Interviewer: The target is a DUF6398 domain-containing protein from Planctomycetota.

Target sequence: MNATTPEFETDCRLHLDRFFAAHPDATMEKRAHKALRLLRASEKPIKGKAEGWAAGIVYAVGTYDRPPVGVPNVLNSEFEKLMGVSMGTARNRAAAVREFMTL

Starting antibody Fv, numbered sequentially along each chain: VH: EVQLVQSGAEVKKPGSSVKVSCKASGGRFDDYSISWVRQAPGQGLEWMGGIILLLDFPNYAQKFQGRVTITADESTSTAYMELSSLRSEDTAVYYCARTNNAGYNSFSSWGQGTLVTVSS VL: NFMLTQPHSVSESPGKTVTISCTRSSGSLSPKYLYWYQQRPGSAPTTVIYRGDKRPSGVPDRFSGSIDSSSNSASLTISGLKTEDEADYYCQSLDKSDNRVVFGGGTKLTVL

This is the structural model for those sequences.
């Protein structure tokens, strides 16, 4: 699925909304939606499914200022279950999302 | 398409502070980063710091740590740079600049510059 | 921490080709974070090359960028030189270790 399609953005947003319904955090949620908008606008090729990218976004905004051992206050197994992807996939996507978090 | 308009020139005394504004138009303010770059007369470009608008998170050049404060106001689409404890060597043109590529530093839009003169 | 070193000045005749170098002192140059800016007197800089070798819209194709990993340097090449190309040119990169922007010292191009 190409990140420039409306279906991709809608699907990512649904996955983000599911995560933040289970783990409310207004600041992190705002950052996640900004990151999704930047991902959609990126000149980089975006390959893969919406759930992987949604997980990468949550992981990136949750770990940007700390050791990348998991999203704060969420067990890795719970994160994988809720997002439908492995931690490995989430970390891989997060690396690309972190490129929007540099100067 | 993105335009950055800076506040006007200032004349300051040593030991005082200056706050320069940078208003963005023609796009979403929080999609990018804003950096501050200065240029002393006859000298090269010197990065002072920037703010990652996604995170509302400033990052400062080591030389200016403790003297510079960079902030942004999303509601007015305006970034600010405040430099304190001014000295004569801080006389420079101060530019704001904005990236146009998510995740990559490319200063594709520059403000017109603000001359700050520090004189006794 | 690293520095970007550029020649202080270069000159060449109209219609010829000039190359401006930008050498990174330590660590490897990455095309992802390598940019070139043109600055005419009294004006703000403008981007002429981004991400190592790409041109923004409106920049003539006679401007090109490249990276030579063996010398850890980038080059800005301007072919078909015009008098309007007379300006200062800066390379810029990012120090990923501390998220710091680094500018080269600048190169004054004179077109004789």
């Amino acid at each position: 699925m190409n990140a420039t399609t409306p279906e991709f953005e809608t699907d990512c947003r649904l996955h983000l909304d599911r995560f933040f319904a289970a783990h409310p955090d207004a600041t992190m949620e705002k950052r996640a939606h900004k990151a999704l908008r930047l991902l959609r606008a990126s000149e980089k090729p975006i390959k893969g499914k919406a759930e992987g990218w949604a997980a990468g976004i949550v992981y990136a905004v949750g770990t940007y200022d700390r050791p990348p051992v998991g999203v704060p206050n969420v067990l890795n197994s719970e994160f994988e279950k809720l997002m439908g992807v492995s931690m490995g996939t989430a970390r891989n996507r997060a690396a690309a999302v972190r490129e929007f978090m540099t100067l | 398409e993105v335009q950055l308009v800076q506040s006007g020139a200032e004349v300051k005394k040593p030991g005082s502070s200056v706050k320069v504004s940078c208003k963005a138009s023609g796009g979403r303010f929080d999609d990018y980063s804003i950096s501050w770059v200065r240029q002393a007369p006859g000298q090269g470009l010197e990065w002072m710091g920037g703010i990652i608008l996604l995170l509302d998170f400033p990052n400062y050049a080591q030389k200016f740590q403790g003297r510079v404060t960079i902030t942004a106001d999303e509601s007015t689409s305006t970034a600010y740079m405040e430099l304190s404890s001014l000295r004569s060597e801080d006389t420079a043109v101060y530019y704001c600049a904005r990236t146009n590529n998510a995740g990559y530093n490319s200063f594709s839009s520059w403000g017109q510059g603000t001359l700050v003169t520090v004189s006794s | 921490n690293f520095m970007l070193t550029q020649p202080h000045s270069v000159s060449e005749s109209p219609g010829k080709t000039v190359t401006i170098s930008c050498t990174r002192s330590s660590g490897s140059l990455s095309p992802k974070y390598l940019y070139w800016y043109q600055q005419r007197p009294g004006s703000a800089p403008t981007t002429v090359i981004y991400r190592g070798d790409k041109r923004p819209s409106g920049v003539p194709d006679r401007f090109s960028g490249s990276i030579d990993s063996s010398s850890n340097s980038a080059s800005l090449t301007i072919s078909g030189l015009k008098t309007e190309d007379e300006a200062d040119y800066y390379c810029q990169s990012l120090d990923k270790s501390d998220n710091r922007v680094v500018f080269g010292g600048g190169t004054k191009l004179t077109v004789l």

All structures and binding changes discussed here are computed predictions, not measurements.

The first candidate is heavy S33R, at a serine that only grazes the target's T102 and L103. What happens?

Designer: Predicted affinity is lower, and the complex has no reliable pose. Arginine is far longer than serine, so it may not fit beside the end of the target chain. The starting design remains our reference, the best so far.

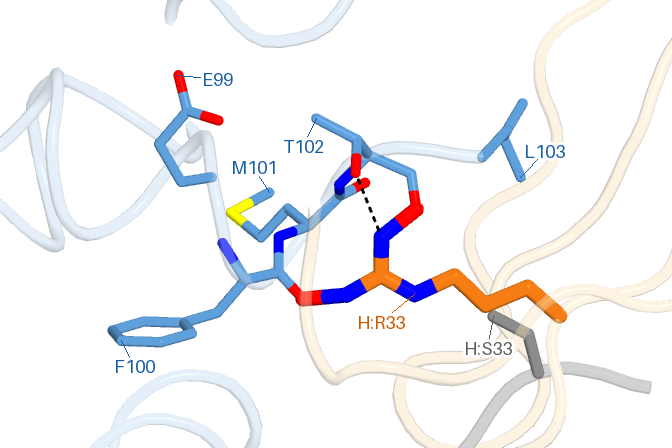
Heavy S33R near target E99 through L103, with the old side chain gray, the new one orange and target residues blue. Dashes in these pictures mark polar contacts in a single prediction; the text goes by what most predictions agree on, which may be fewer bonds.

Interviewer: Heavy L53 makes faint contact with target K34. What does heavy L53D do?

Designer: Computed binding goes down. An acid near a lysine might suggest a salt bridge, but no dependable structure emerges to show one or to explain the loss.

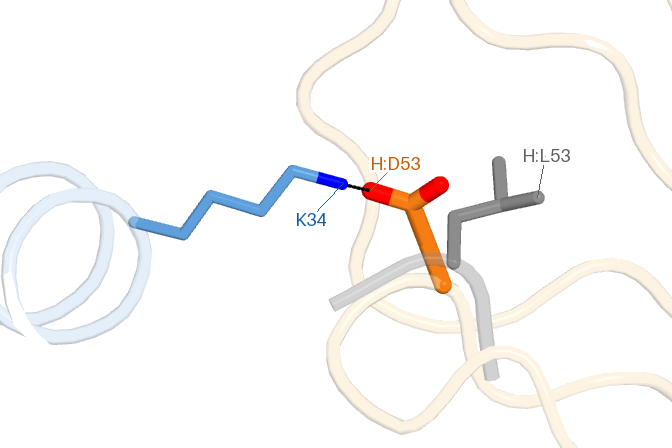
Heavy L53D beside target K34.

Interviewer: And the opposite charge in place of that leucine, heavy L53K?

Designer: Predicted affinity is about the same, so the reference stays. The lysine makes a backbone hydrogen bond to target K34. Other contacts come and go, with heavy D30 losing its salt bridge to that same residue, so gains and losses may cancel.

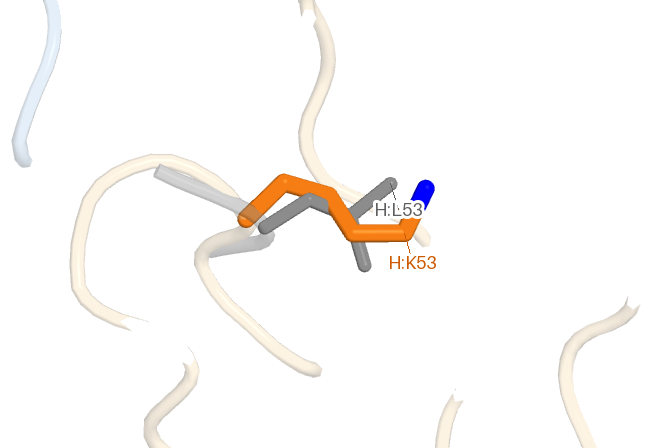
Heavy L53K, with no target residue near enough to draw.

Interviewer: Heavy L55 lies against target R31, Y64 and M101, with a backbone hydrogen bond to that arginine. How does heavy L55Y fare?

Designer: It is expected to reduce affinity. The tyrosine's placement is uncertain, so I can only infer that this spot suits leucine better than a larger, more polar ring.

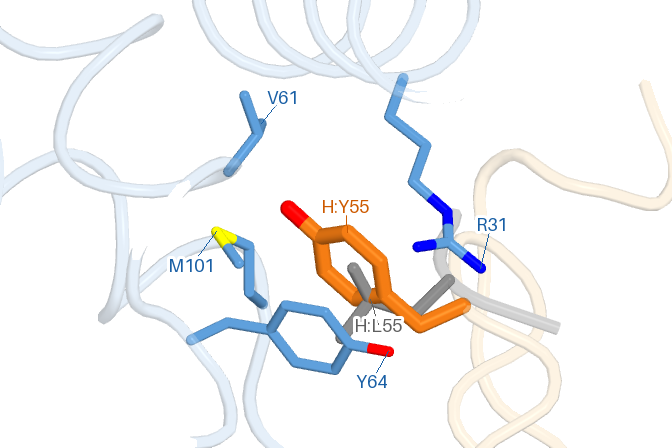
Heavy L55Y among target R31, V61, Y64 and M101.

Interviewer: Its neighbor, heavy L54, rests on the target's helical residues K34, A35 and L38. What about heavy L54Q?

Designer: Computed binding goes down sharply, with no trustworthy pose. Alanine, leucine and the hydrocarbon stem of lysine offer a greasy surface, where a polar amide would probably shed water without finding hydrogen bonds in return.

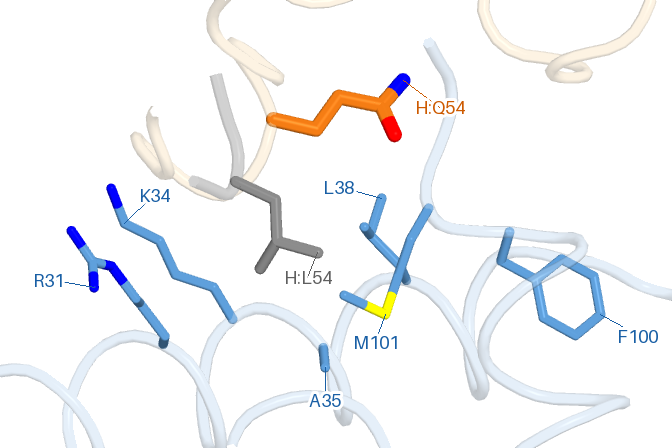
Heavy L54Q with target R31, K34, A35, L38, F100 and M101.

Interviewer: Light L29, in CDR-L1, has no consistent contact with the target. What comes of light L29I?

Designer: Predicted affinity is higher, and this candidate becomes the reference. The isoleucine makes no lasting contact either. Elsewhere, heavy S33 now hydrogen bonds to the backbone of target T102 and touches target L103, while light R51 comes near the similarly charged target K44. The branched side chain may subtly reposition the loops, but no direct contact explains the gain.

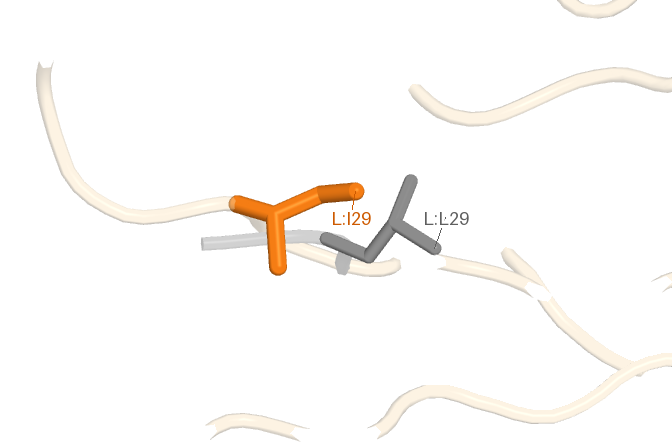
Light L29I, with no target residue within drawing range.

Interviewer: Next is heavy I51H + L54H. The isoleucine brushes target L103, and the leucine now covers target R31, K34, A35 and L38. What is the result?

Designer: The pair is expected to reduce affinity greatly, and it yields no convincing bound structure. I cannot separate the two changes, although a polar histidine at heavy 54 could share glutamine's apparent difficulty on that surface.

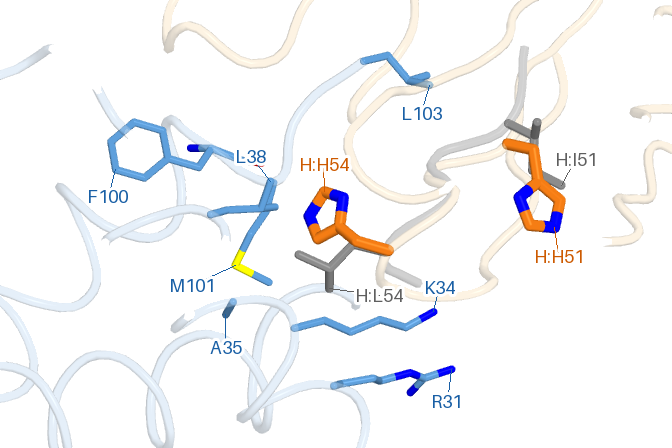
Heavy I51H + L54H with target R31, K34, A35, L38, F100, M101 and L103.

Interviewer: Consider heavy D30K + G50R. The aspartate forms salt bridges with target K34 and R37, and the glycine just reaches target L103.

Designer: Predicted affinity is much lower, and the new contacts cannot be assigned reliably. Lysine would put a positive charge beside two others, while arginine needs room that glycine does not. Either could be responsible, or both.

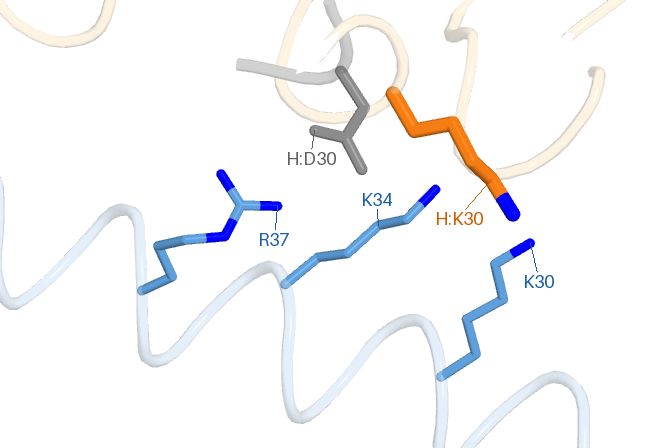
Heavy D30K near target K30, K34 and R37, with the variant laid onto the earlier design's pose.

Interviewer: In CDR-H3, heavy N101 has no regular target partner, and heavy N105 only skims target E43. What does heavy N101Q + N105R give?

Designer: Computed binding goes up, and both changes join light L29I in the reference. The glutamine lies against target L38 and hydrogen bonds to the backbone of target F100 and T102. The arginine bonds to the backbone of target E99 and T102, and to that threonine's side chain. Light L94 also gains contact with target L103, though heavy S33 loses its recent contacts. Longer hydrogen bond donors plausibly reach carbonyls that the asparagines cannot, but the credit belongs to the pair.

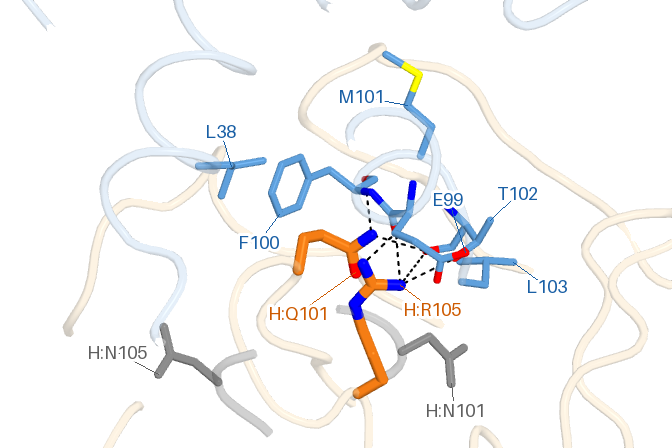
Heavy N101Q + N105R with target L38 and E99 through L103, the old binder laid onto the new pose.

Interviewer: Heavy I52 sits against target M101, T102 and L103. How about heavy I52Y?

Designer: Predicted affinity is far lower, with no well-defined pose. The compact isoleucine probably fits closely against the target's tail, leaving too little space for a long, rigid ring.

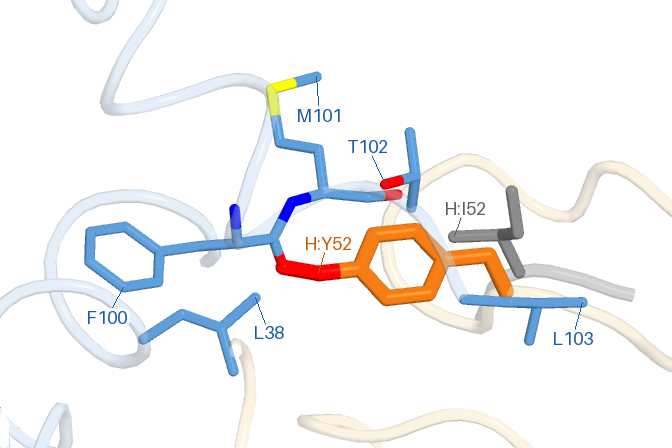
Heavy I52Y with target L38 and F100 through L103.

Interviewer: In this reference, heavy L54 touches target R31, K34, A35, L38, F100 and M101. What happens with heavy L54D?

Designer: Computed binding goes down steeply, and the binding geometry is unresolved. Despite the nearby arginine and lysine, this position seems to face mostly nonpolar atoms, where burying a charge would be costly.

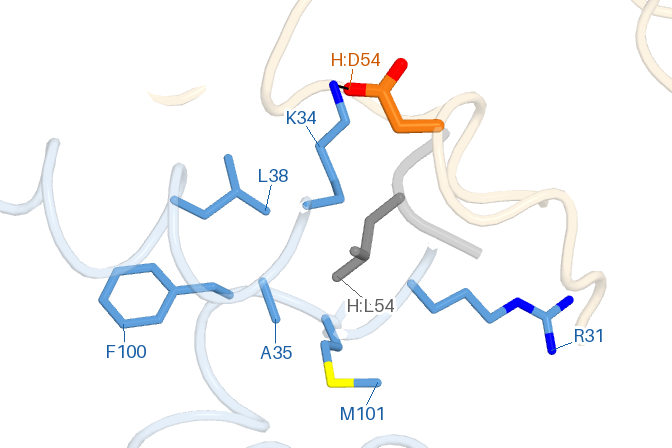
Heavy L54D amid target R31, K34, A35, L38, F100 and M101.

Interviewer: Light N99, in CDR-L3, contacts target T102 and L103 and hydrogen bonds to the backbone of target M101 and L103. What does light N99V do?

Designer: It is expected to reduce affinity substantially. Valine keeps only a glancing contact with target L103, and its side chain cannot hydrogen bond. Among other shifts, heavy Q101 loses its contact with target L38 and its bond to target F100. The asparagine's amide likely helps hold the target's tail in place.

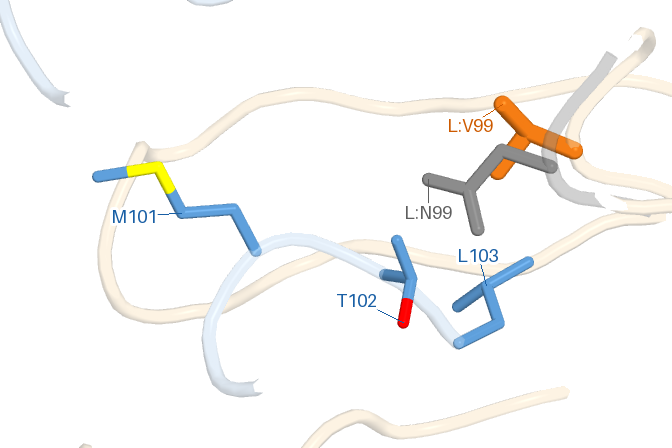
Light N99V beside target M101, T102 and L103.

Interviewer: Now heavy R105P + light D98T. The arginine hydrogen bonds to target E99 and T102, while the aspartate has no stable target contact.

Designer: Here predicted affinity is much lower. Proline touches target E43 but makes none of those bonds, and the threonine finds no steady partner. Heavy Q101 again loses contacts. Removing arginine's donors and constraining the loop is a plausible cause, though the light chain change may contribute.

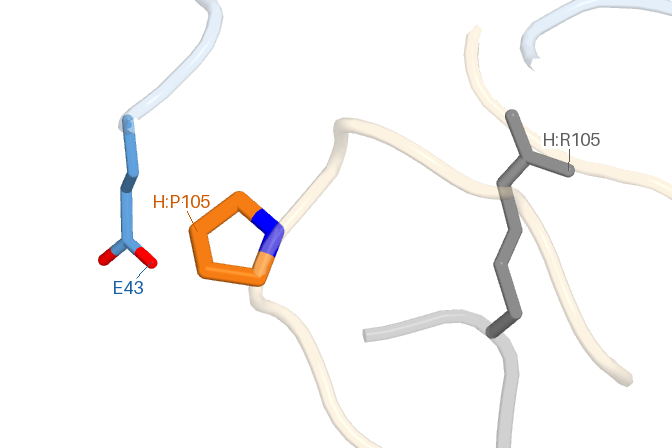
Heavy R105P near target E43, with the old binder laid onto the new pose.

Interviewer: What does heavy L55Y do in the current reference, where the leucine touches target Y64 and M101 and has its backbone bond to target R31?

Designer: Computed binding goes down, this time by a large margin. Yet tyrosine keeps those interactions and adds packing against target R31, so the contacts do not explain the loss. Touching more of the target need not mean fitting it better.

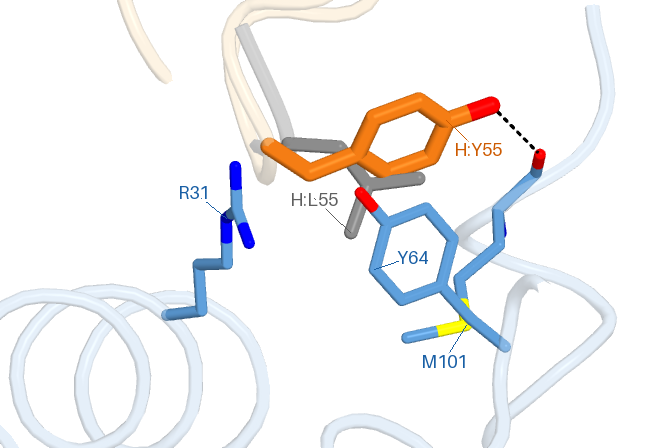
Heavy L55Y with target R31, Y64 and M101.

Interviewer: And heavy L54F, at the leucine lying between the target's helical stretch from R31 to L38 and its F100 and M101?

Designer: That is expected to enhance affinity, and it enters the reference. Phenylalanine presses against target R31, K34, A35, L38 and M101, with a backbone hydrogen bond to the arginine. Heavy F57 gains contact with target D65, while light N99 loses its bond to target M101. A larger nonpolar side chain probably fills this site better, which fits the losses with glutamine, aspartate and the histidine pair.

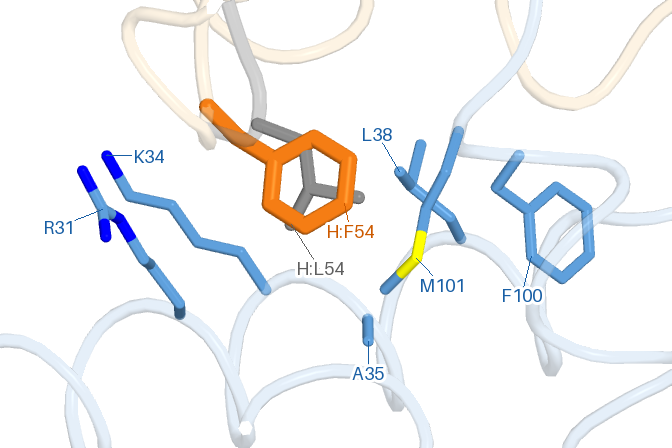
Heavy L54F with target R31, K34, A35, L38, F100 and M101.

Interviewer: Take heavy T99K + N100H + Y104R. Neither the threonine nor the asparagine holds a target contact, and the tyrosine hydrogen bonds to target E43. How does it compare?

Designer: Predicted affinity is higher, so all three changes are carried forward. The lysine lies against target L103 and hydrogen bonds to its backbone. The histidine only grazes target L38, and the arginine has no persistent partner, so the tyrosine's bond is gone. Because L103 ends the target sequence shown, lysine may suit its terminal carboxylate, but no candidate isolates that change.

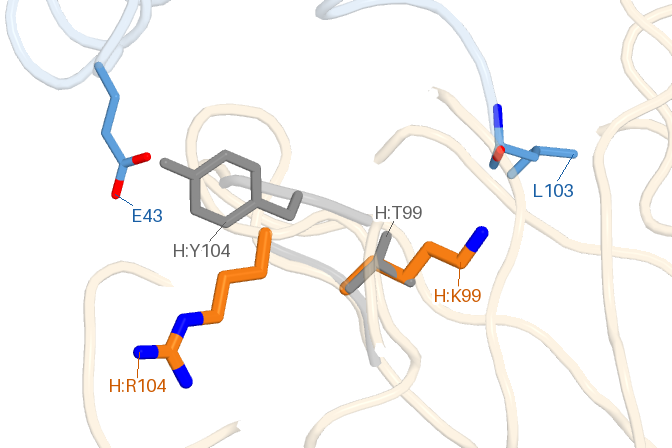
Heavy T99K + Y104R with target E43 and L103.

Interviewer: Light K96 forms a salt bridge with target E99. What follows from light K96V?

Designer: Computed binding is essentially unchanged, and the reference keeps its lysine. Valine loses the bridge, and light Y33 loses its hydrogen bond to the same glutamate, while heavy E74 regains a bridge to target K30. That may compensate, or the lost interactions may contribute little.

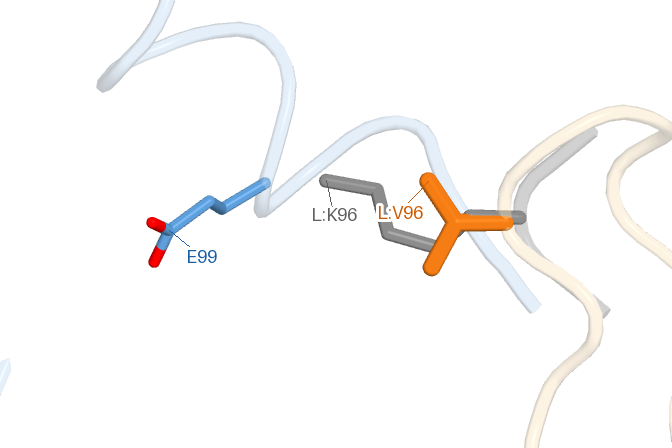
Light K96V near target E99.

Interviewer: Which design comes out best overall?

Designer: The one carrying light L29I and heavy L54F + T99K + N100H + N101Q + Y104R + N105R. Its predicted affinity is much higher than the starting design's, and its interface is modelled with confidence.

Final sequence: VH: EVQLVQSGAEVKKPGSSVKVSCKASGGRFDDYSISWVRQAPGQGLEWMGGIILFLDFPNYAQKFQGRVTITADESTSTAYMELSSLRSEDTAVYYCARKHQAGRRSFSSWGQGTLVTVSS VL: NFMLTQPHSVSESPGKTVTISCTRSSGSISPKYLYWYQQRPGSAPTTVIYRGDKRPSGVPDRFSGSIDSSSNSASLTISGLKTEDEADYYCQSLDKSDNRVVFGGGTKLTVL

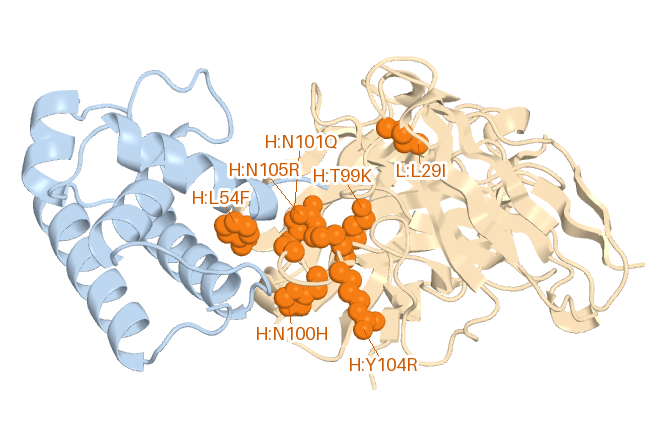
The whole final complex, with the target pale blue, the binder pale orange and side chains that differ from the start as orange spheres.

Interviewer: What does this target want from a binder?

Designer: The predictions favor nonpolar CDR-H2 side chains of the appropriate size: phenylalanine at heavy 54 against target A35, L38 and M101, isoleucine at heavy 52 against the tail, and leucine at heavy 55 beside target Y64. They also favor hydrogen bond donors along the target's backbone from E99 to L103. Light N99 is the clearest case, while heavy K99, Q101 and R105 are supported only as parts of combined changes. Around these, acidic heavy D30, D31 and E74 complement target K34 and R37, whereas the light K96 salt bridge appears dispensable.

The predictions argue against polar or charged residues at heavy 54, tyrosine at heavy 52 or 55, arginine at heavy 33, aspartate at heavy 53 and valine at light 99. With less certainty about the individual changes, they also disfavor lysine at heavy 30, arginine at heavy 50 and proline at heavy 105.